Nanobody design against a cysteine methyltransferase

The target is a cysteine methyltransferase, possibly a single domain of it, from a Candidatus Fermentithermobacillaceae bacterium.

Target sequence: MFADIFEIVKQVPPGMVTTYGRIAQMAGYYGASRMVGRAMSEAPPGLPCHRVVNAQGRIAPCWPEQRALLEAEGVSFKANGCVDLAKHLW

Starting nanobody sequence: EVQLVESGGGLVQAGGSLRLSCAASGRTDNIEIVGWFRQAPGKERTFVARIITDNGSTYYADSVKGRFTISRDNAKNTVYLQMNSLKPEDTAIYYCAALSNSKSEPYKLYWGQGTQVTVSS

The two are predicted to dock like this:
């Protein structure tokens, strides 16, 4: 079940992000963004989970290092703290 | 562990050039991205440029595009930032950062101690 999600996450390139909803769509789980979020909490080490944000570009609230990881890849943030999806959405 | 040492900072007149170096040592084989950040007094650290070690792809902040060039010497584990057409607003401490990814330490960010660049008008 989650293996499809993990394979999609692996493919997100550095400097780009995707959303829980887009992953759900690509995996064929329409409307299952929460399932993708749960899958991220169970992700094996080495997956670029920091490159997954919500539909507005908001990073995970319980993961303070996520922003620094994205910034190191060149990802821009808007003043409201969300990723600039116009520049960085994959 | 990865250690990063920046060098090449200094005082330069507006319109001048400097070349910064970031020498990496330790477990450098897991480094996927090397980047430069800068912090002006009283401001947050901001992104300048980064290079992906795998394919050499570069990305620049809009404020430095066309003036700064990031490059990498794989044999020396060193990343450079060539800074041309320097302006007083480029004055900052410049930090090198490396993003590594290994089985034992997934997605770990390492920072250098910084090198001062001062651009006088």
């Amino acid at each position: 079940m989650f293996a499809d999600i993990f394979e999609i996450v692996k493919q997100v390139p550095p400097g780009m992000v995707t959303t829980y909803g887009r992953i759900a769509q690509m995996a064929g789980y329409y409307g299952a963004s929460r399932m993708v979020g749960r899958a991220m909490s169970e992700a094996p080490p080495g997956l670029p989970c920091h490159r997954v944000v919500n539909a507005q570009g908001r990073i995970a609230p319980c993961w303070p290092e996520q922003r620094a990881l994205l910034e190191a890849e060149g990802v821009s943030f808007k003043a409201n703290g969300c990723v600039d999806l116009a520049k960085h959405l994959w | 562990e990865v250690q990063l040492v920046e060098s090449g900072g200094g005082l330069v007149q507006a319109g001048g050039s400097l070349r910064l170096s970031c020498a990496a040592s330790g477990r450098t084989d897991n480094i996927e991205i090397v980047g430069w950040f800068r912090q002006a007094p009283g401001k947050e650290r901001t992104f300048v440029a980064r290079i992906i070690t795998d394919n050499g792809s570069t990305y620049y902040a809009d404020s430095v595009k066309g003036r700064f060039t990031i490059s990498r010497d794989n044999a020396k584990n060193t990343v450079y930032l060539q800074m041309n057409s320097l302006k007083p607003e480029d004055t900052a401490i410049y930090y090198c950062a490396a993003l590594s990814n290994s089985k034992s330490e997934p997605y770990k960010l390492y920072w250098g101690q910084g090198t001062q660049v001062t651009v006088s008008s």

The site on the target combines a helical face (A68, L69, E71, A72, E73) with neighboring loops (P14, G15, P45 to P48, H50, R51, G74) and H88. Residues are numbered sequentially along each chain, without an antibody numbering scheme.

All structures and rankings here come from computation, and no affinity has been measured. Each mutant is built on and compared with the reference, the best design so far, which at first is the starting nanobody. Mutations always refer to the binder.

1. Y59F+Y107R+L109M ranks far lower. In the reference, CDR2 residue Y59 rests on the target's G74 and H88. In CDR3, Y107 lies against target G46, L47, P48, H50 and L69, while L109 covers A68 and A72. The mutant has no reliable placement on the target. Putting a charge into the largely nonpolar surroundings of Y107 is a plausible cause, but the three mutations cannot be separated.

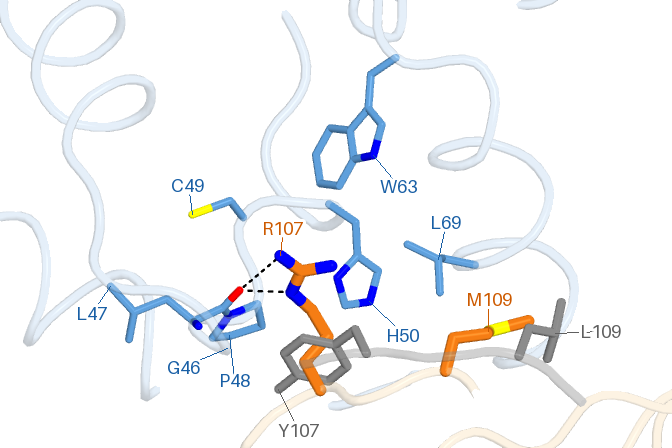
Y107R and L109M near target G46 to H50, W63 and L69, with old side chains in gray, new ones in orange and target residues in blue. Throughout, dashed lines are the polar contacts of just the one model drawn; the description keeps to bonds found in a majority of the models.

2. Y59N+P106W leaves predicted binding about the same. N59 gives up target H88 and only grazes G74, while W106 in CDR3 extends the proline's contact with target P45 to P44. Binder E32 gains a salt bridge with target R51, and binder E105 a backbone hydrogen bond with G46, but Y107 loses G46 and L69. Gains and losses may cancel, and the reference stays.

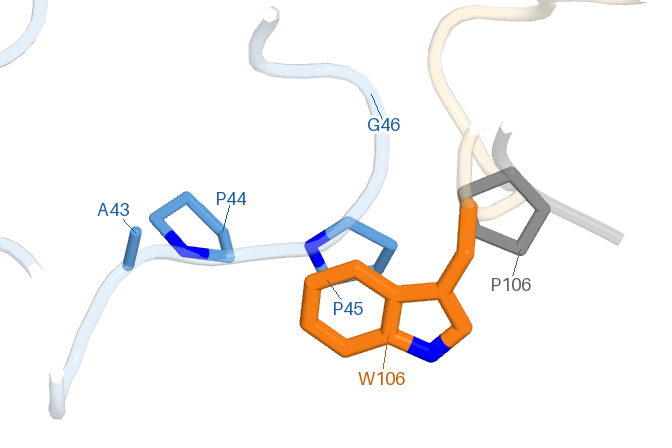
P106W beside target A43, P44, P45 and G46.

3. With R50L+L99E, computed binding goes down sharply. Both original residues touch the target's E73, and R50, in CDR2, also hydrogen-bonds to its backbone. Leucine cannot supply that bond, and glutamate at 99 would bring a negative charge close to E73. Either could explain why the model finds no convincing complex.

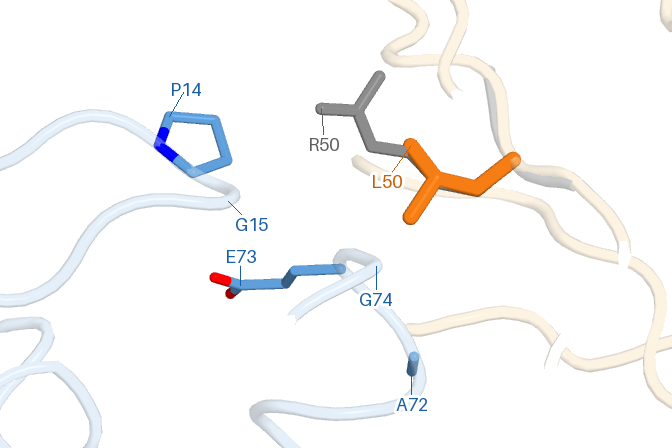
R50L overlaid on the reference pose, near target P14, G15, A72, E73 and G74.

4. L109V ranks lower. The leucine spans A68 and A72 on the target helix, whereas the shorter valine meets L69 and A72, and binder L99 also picks up L69. These new contacts apparently do not make up for losing A68, which suggests that the reach of leucine matters here.

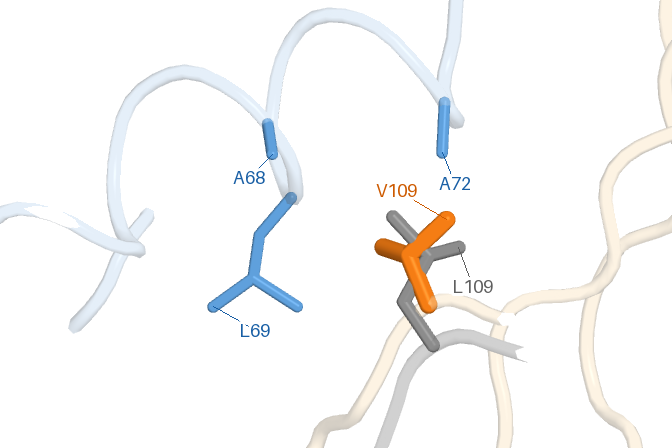
L109V against target A68, L69 and A72.

5. Predicted binding is much weaker for E32R+Y107F+L109M, which has no dependable pose. E32, in CDR1, makes no lasting contact in the reference, but an arginine there could be repelled by target R51. F107 keeps the ring that lies on the target loop and drops its hydroxyl, and M109 puts a more flexible chain over A68 and A72. L109M is shared with mutant 1, but is not tested alone.

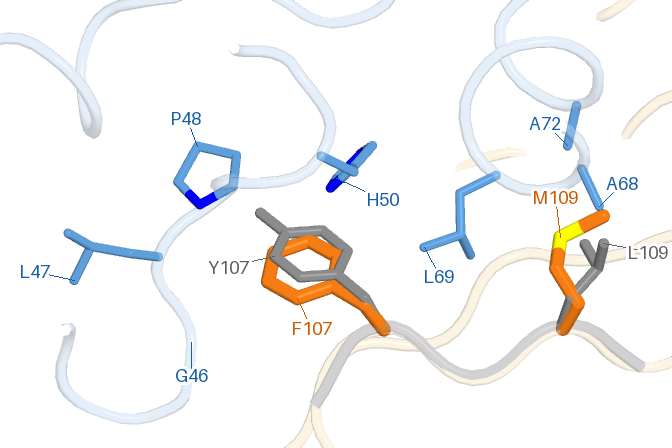
Y107F and L109M overlaid on the reference pose, with target G46, L47, P48, H50, A68, L69 and A72.

6. L109F on its own ranks far lower. The leucine's fit against target A68 and A72 gives way to a complex that cannot be modelled with confidence. Phenylalanine is also hydrophobic, so shape is the likely problem. Together with L109V, this suggests a narrow size range, with valine too short and a rigid ring too bulky.

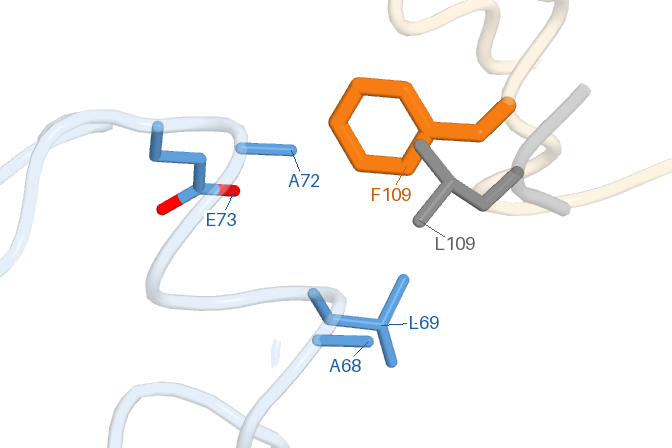
L109F beside target A68, L69, A72 and E73.

7. N101Q+Y107W+L109F also sends computed binding far down, with no settled pose. Q101 lengthens a CDR3 residue that only brushes target G46, and W107 enlarges the ring beside P48 and H50. Since L109F causes a large drop by itself, this mutant says little about the other two mutations.

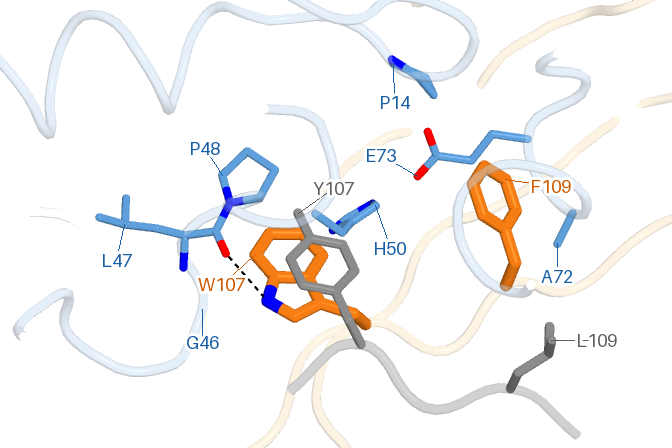
Y107W and L109F among target P14, G46, L47, P48, H50, A72 and E73.

8. N101V ranks higher and becomes the reference. Where asparagine grazes the target's G46, valine sits against it, and binder Y107 lets go of that residue. Glycine leaves the backbone exposed, and a compact nonpolar side chain may cover it at less cost than an amide that must shed water. The salt bridge from binder E32 to target R51 also forms, although it appears in mutant 2 without a net gain.

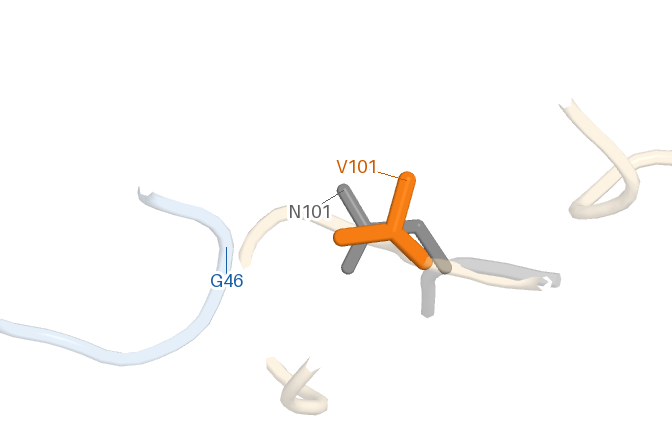
N101V next to target G46.

9. For E32F+R50N+S104F, predicted binding is much weaker and the placement is uncertain. F32 cannot keep the salt bridge with target R51, and N50 is probably too short to reach the backbone of target E73. F104 adds bulk where the CDR3 serine only skims target P45. The loss of two polar links is a reasonable explanation, though no single mutation can be blamed.

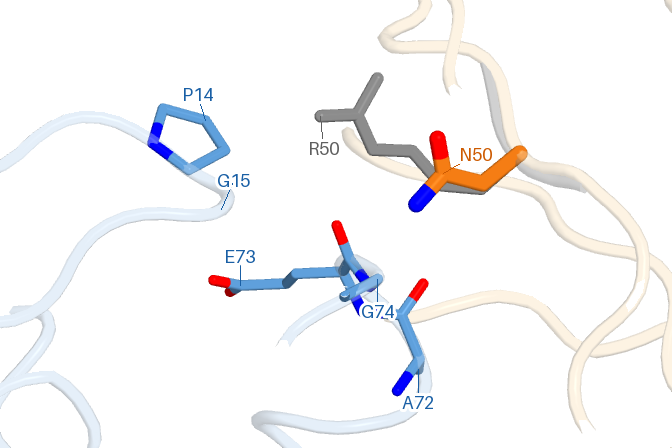
R50N overlaid on the reference pose, near target P14, G15, A72, E73 and G74.

10. Computed binding goes up with I31L+L99I, and both mutations join N101V in the reference. CDR1 position 31 has no steady target contact with either side chain. At 99, leucine touches only target E73, while isoleucine reaches L69, A72 and E73. Binder Y107 gains target R51, L109 cedes A72, and E32 comes near the like charge of E73. Broader coverage of the helix by I99 is the likelier source of the gain, but an indirect effect of L31 remains possible.

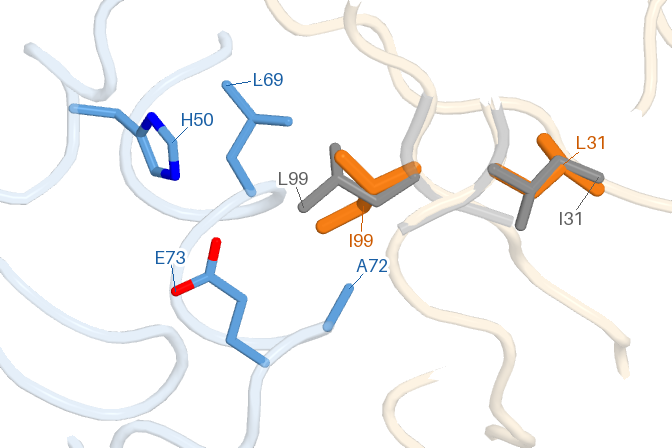
L99I and I31L, shown with target H50, L69, A72 and E73.

11. N30L+K108R ranks about level with the reference and is not kept. Position 30 in CDR1 makes no regular contact before or after, and arginine at CDR3 position 108 grazes target L69 as lysine does. Binder Y107 loses target R51 at no evident cost. Both mutated positions look peripheral.

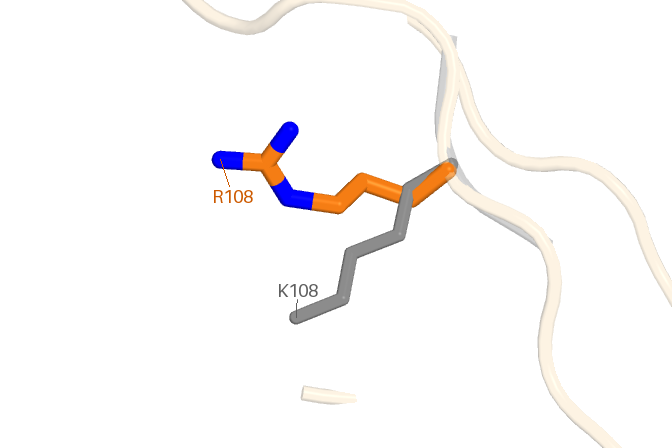
K108R, with no target residue close enough to be drawn.

12. E32Y+K103P+K108R ranks lower. Y32 replaces the salt bridge with hydrogen bonds to target R51 and E73, and removes the like-charge pairing. P103 in CDR3 skims target P45 as the lysine does, and R108 has no lasting contact. Elsewhere, binder E105 gains a backbone hydrogen bond with G46, framework F47 shifts from target G74 to E71 and A72, and binder R50 loses its hold on E73. The new hydrogen bonds seem a poor exchange for those charged side chains' original contacts.

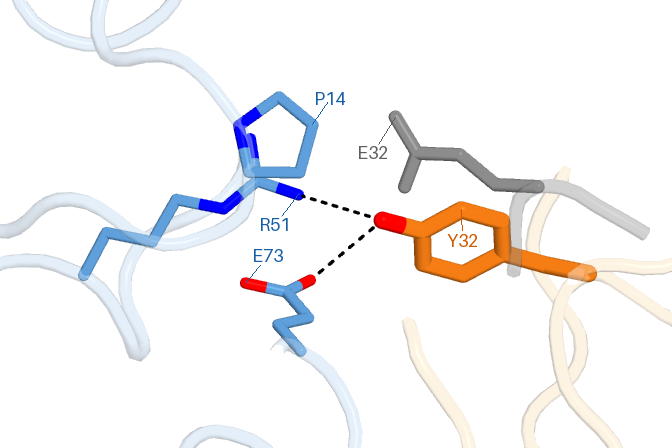
E32Y near target P14, R51 and E73.

13. Predicted binding is far weaker with I33Y+I99W, and no trustworthy pose emerges. In the reference, CDR1 residue I33 leans on target E73, and I99 fits against L69, A72 and E73. Two large rings in place of these compact side chains probably crowd the helix, though either might be enough.

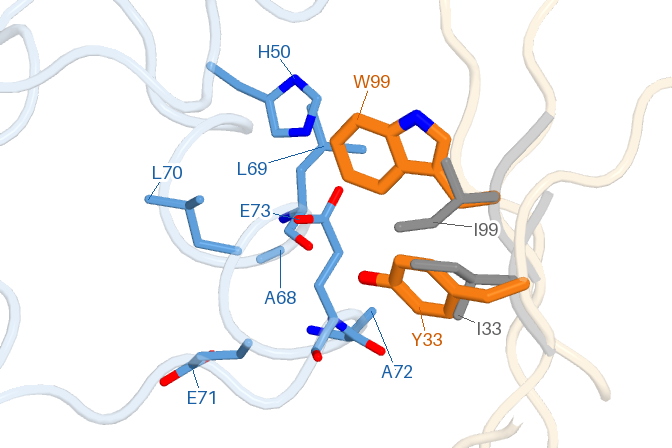
I99W and I33Y overlaid on the reference pose, with target H50 and A68 to E73.

14. I99Y+P106N+L109Y ranks far lower, again without a well-defined complex. Tyrosines replace both the isoleucine on target L69, A72 and E73 and the leucine on A68. N106 removes a proline that lies lightly on target P45 and G46 and may stiffen CDR3. The result agrees with L109F in suggesting that aromatic bulk suits this helix poorly.

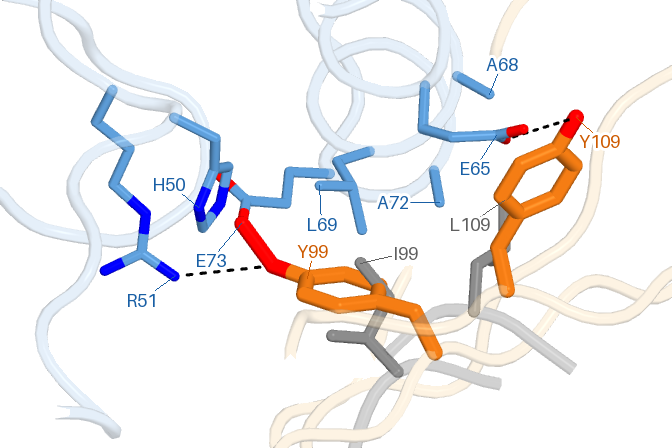
I99Y and L109Y, with target H50, R51, E65, A68, L69, A72 and E73.

15. I52V+S100T+K108R ranks higher, and all three mutations are carried forward. V52 in CDR2 keeps the isoleucine's contact with target P14, position 100 in CDR3 still has no steady contact, and R108 still grazes L69. Binder E32 is no longer close to target E73, and Y107 loses R51. Less charge repulsion may help, but the contacts do not clearly explain the gain or assign it to one mutation.

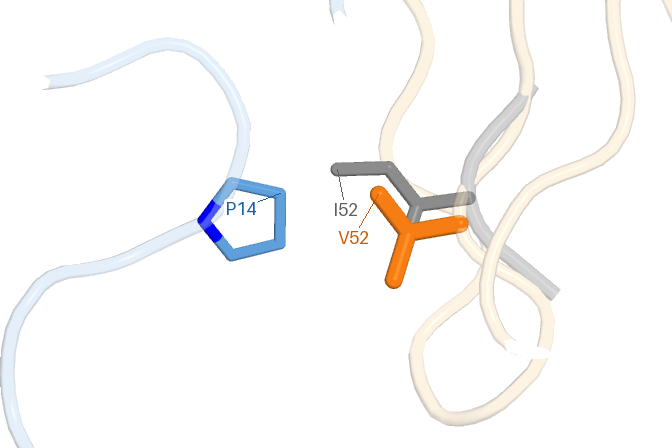
I52V against target P14.

16. K103H makes no appreciable difference to computed binding, so the lysine stays. Histidine, like lysine, only just reaches target P45. This edge of the interface appears not to need a full positive charge.

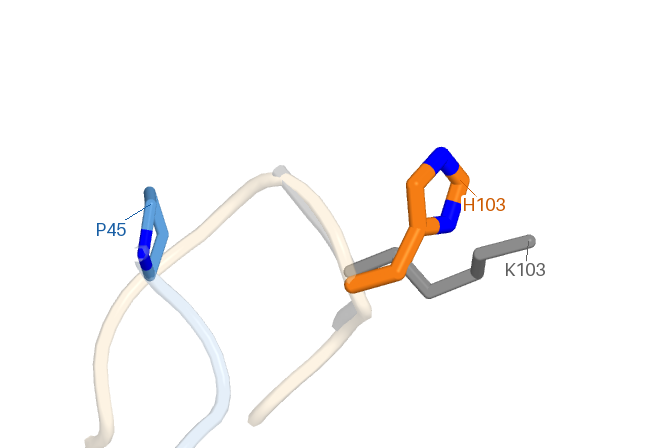
K103H beside target P45.

17. With V52Y+S104M+Y107L, computed binding goes down steeply and the model cannot place the binder reliably. Y52 puts a ring where valine meets target P14, and M104 lengthens a residue at the edge of P45. L107 removes the aromatic surface that spans target L47, P48, H50 and L69. Crowding at 52 and lost coverage at 107 are both plausible causes.

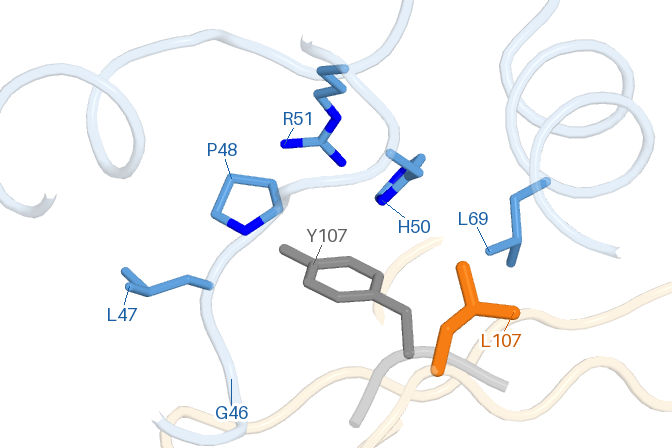
Y107L overlaid on the reference pose, with target G46, L47, P48, H50, R51 and L69.

The best design overall is mutant 15, which carries I31L+I52V+L99I+S100T+N101V+K108R relative to the start. It ranks far higher than the starting nanobody, and its interface is predicted with confidence.

Final nanobody sequence: EVQLVESGGGLVQAGGSLRLSCAASGRTDNLEIVGWFRQAPGKERTFVARIVTDNGSTYYADSVKGRFTISRDNAKNTVYLQMNSLKPEDTAIYYCAAITVSKSEPYRLYWGQGTQVTVSS

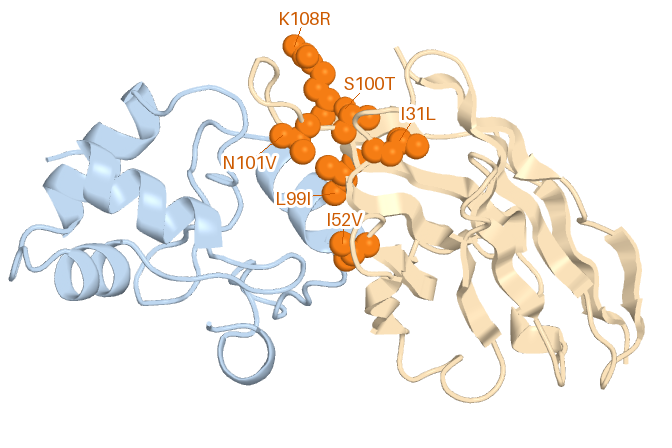
The final complex, with the target in pale blue, the binder in pale orange and side chains that differ from the start as orange spheres.

On the target helix, the predictions favor medium-sized aliphatic side chains: binder I99 over L69, A72 and E73, L109 on A68, and I33 between E73 and P14. Framework F37 adds contact with target E71 and A72, while binder F47 and Y59 cover G74. On the target loops, they favor small nonpolar residues, V101 on G46 and V52 on P14, along with Y107 across L47, P48, H50 and L69. Two polar links complete the interface, from binder R50 to the backbone of target E73 and from binder E32 to target R51.

The predictions argue most directly against shortening L109 or making it aromatic. Every mutant that replaces binder E32, R50 or Y107, puts a ring at 33, 52 or 99, or puts an acid at 99 also ranks lower, though always alongside other mutations. Binder positions 30, 103 and 108 appear more tolerant. Overall, the predictions favor small adjustments of nonpolar shape that preserve the tyrosine at 107 and both polar links.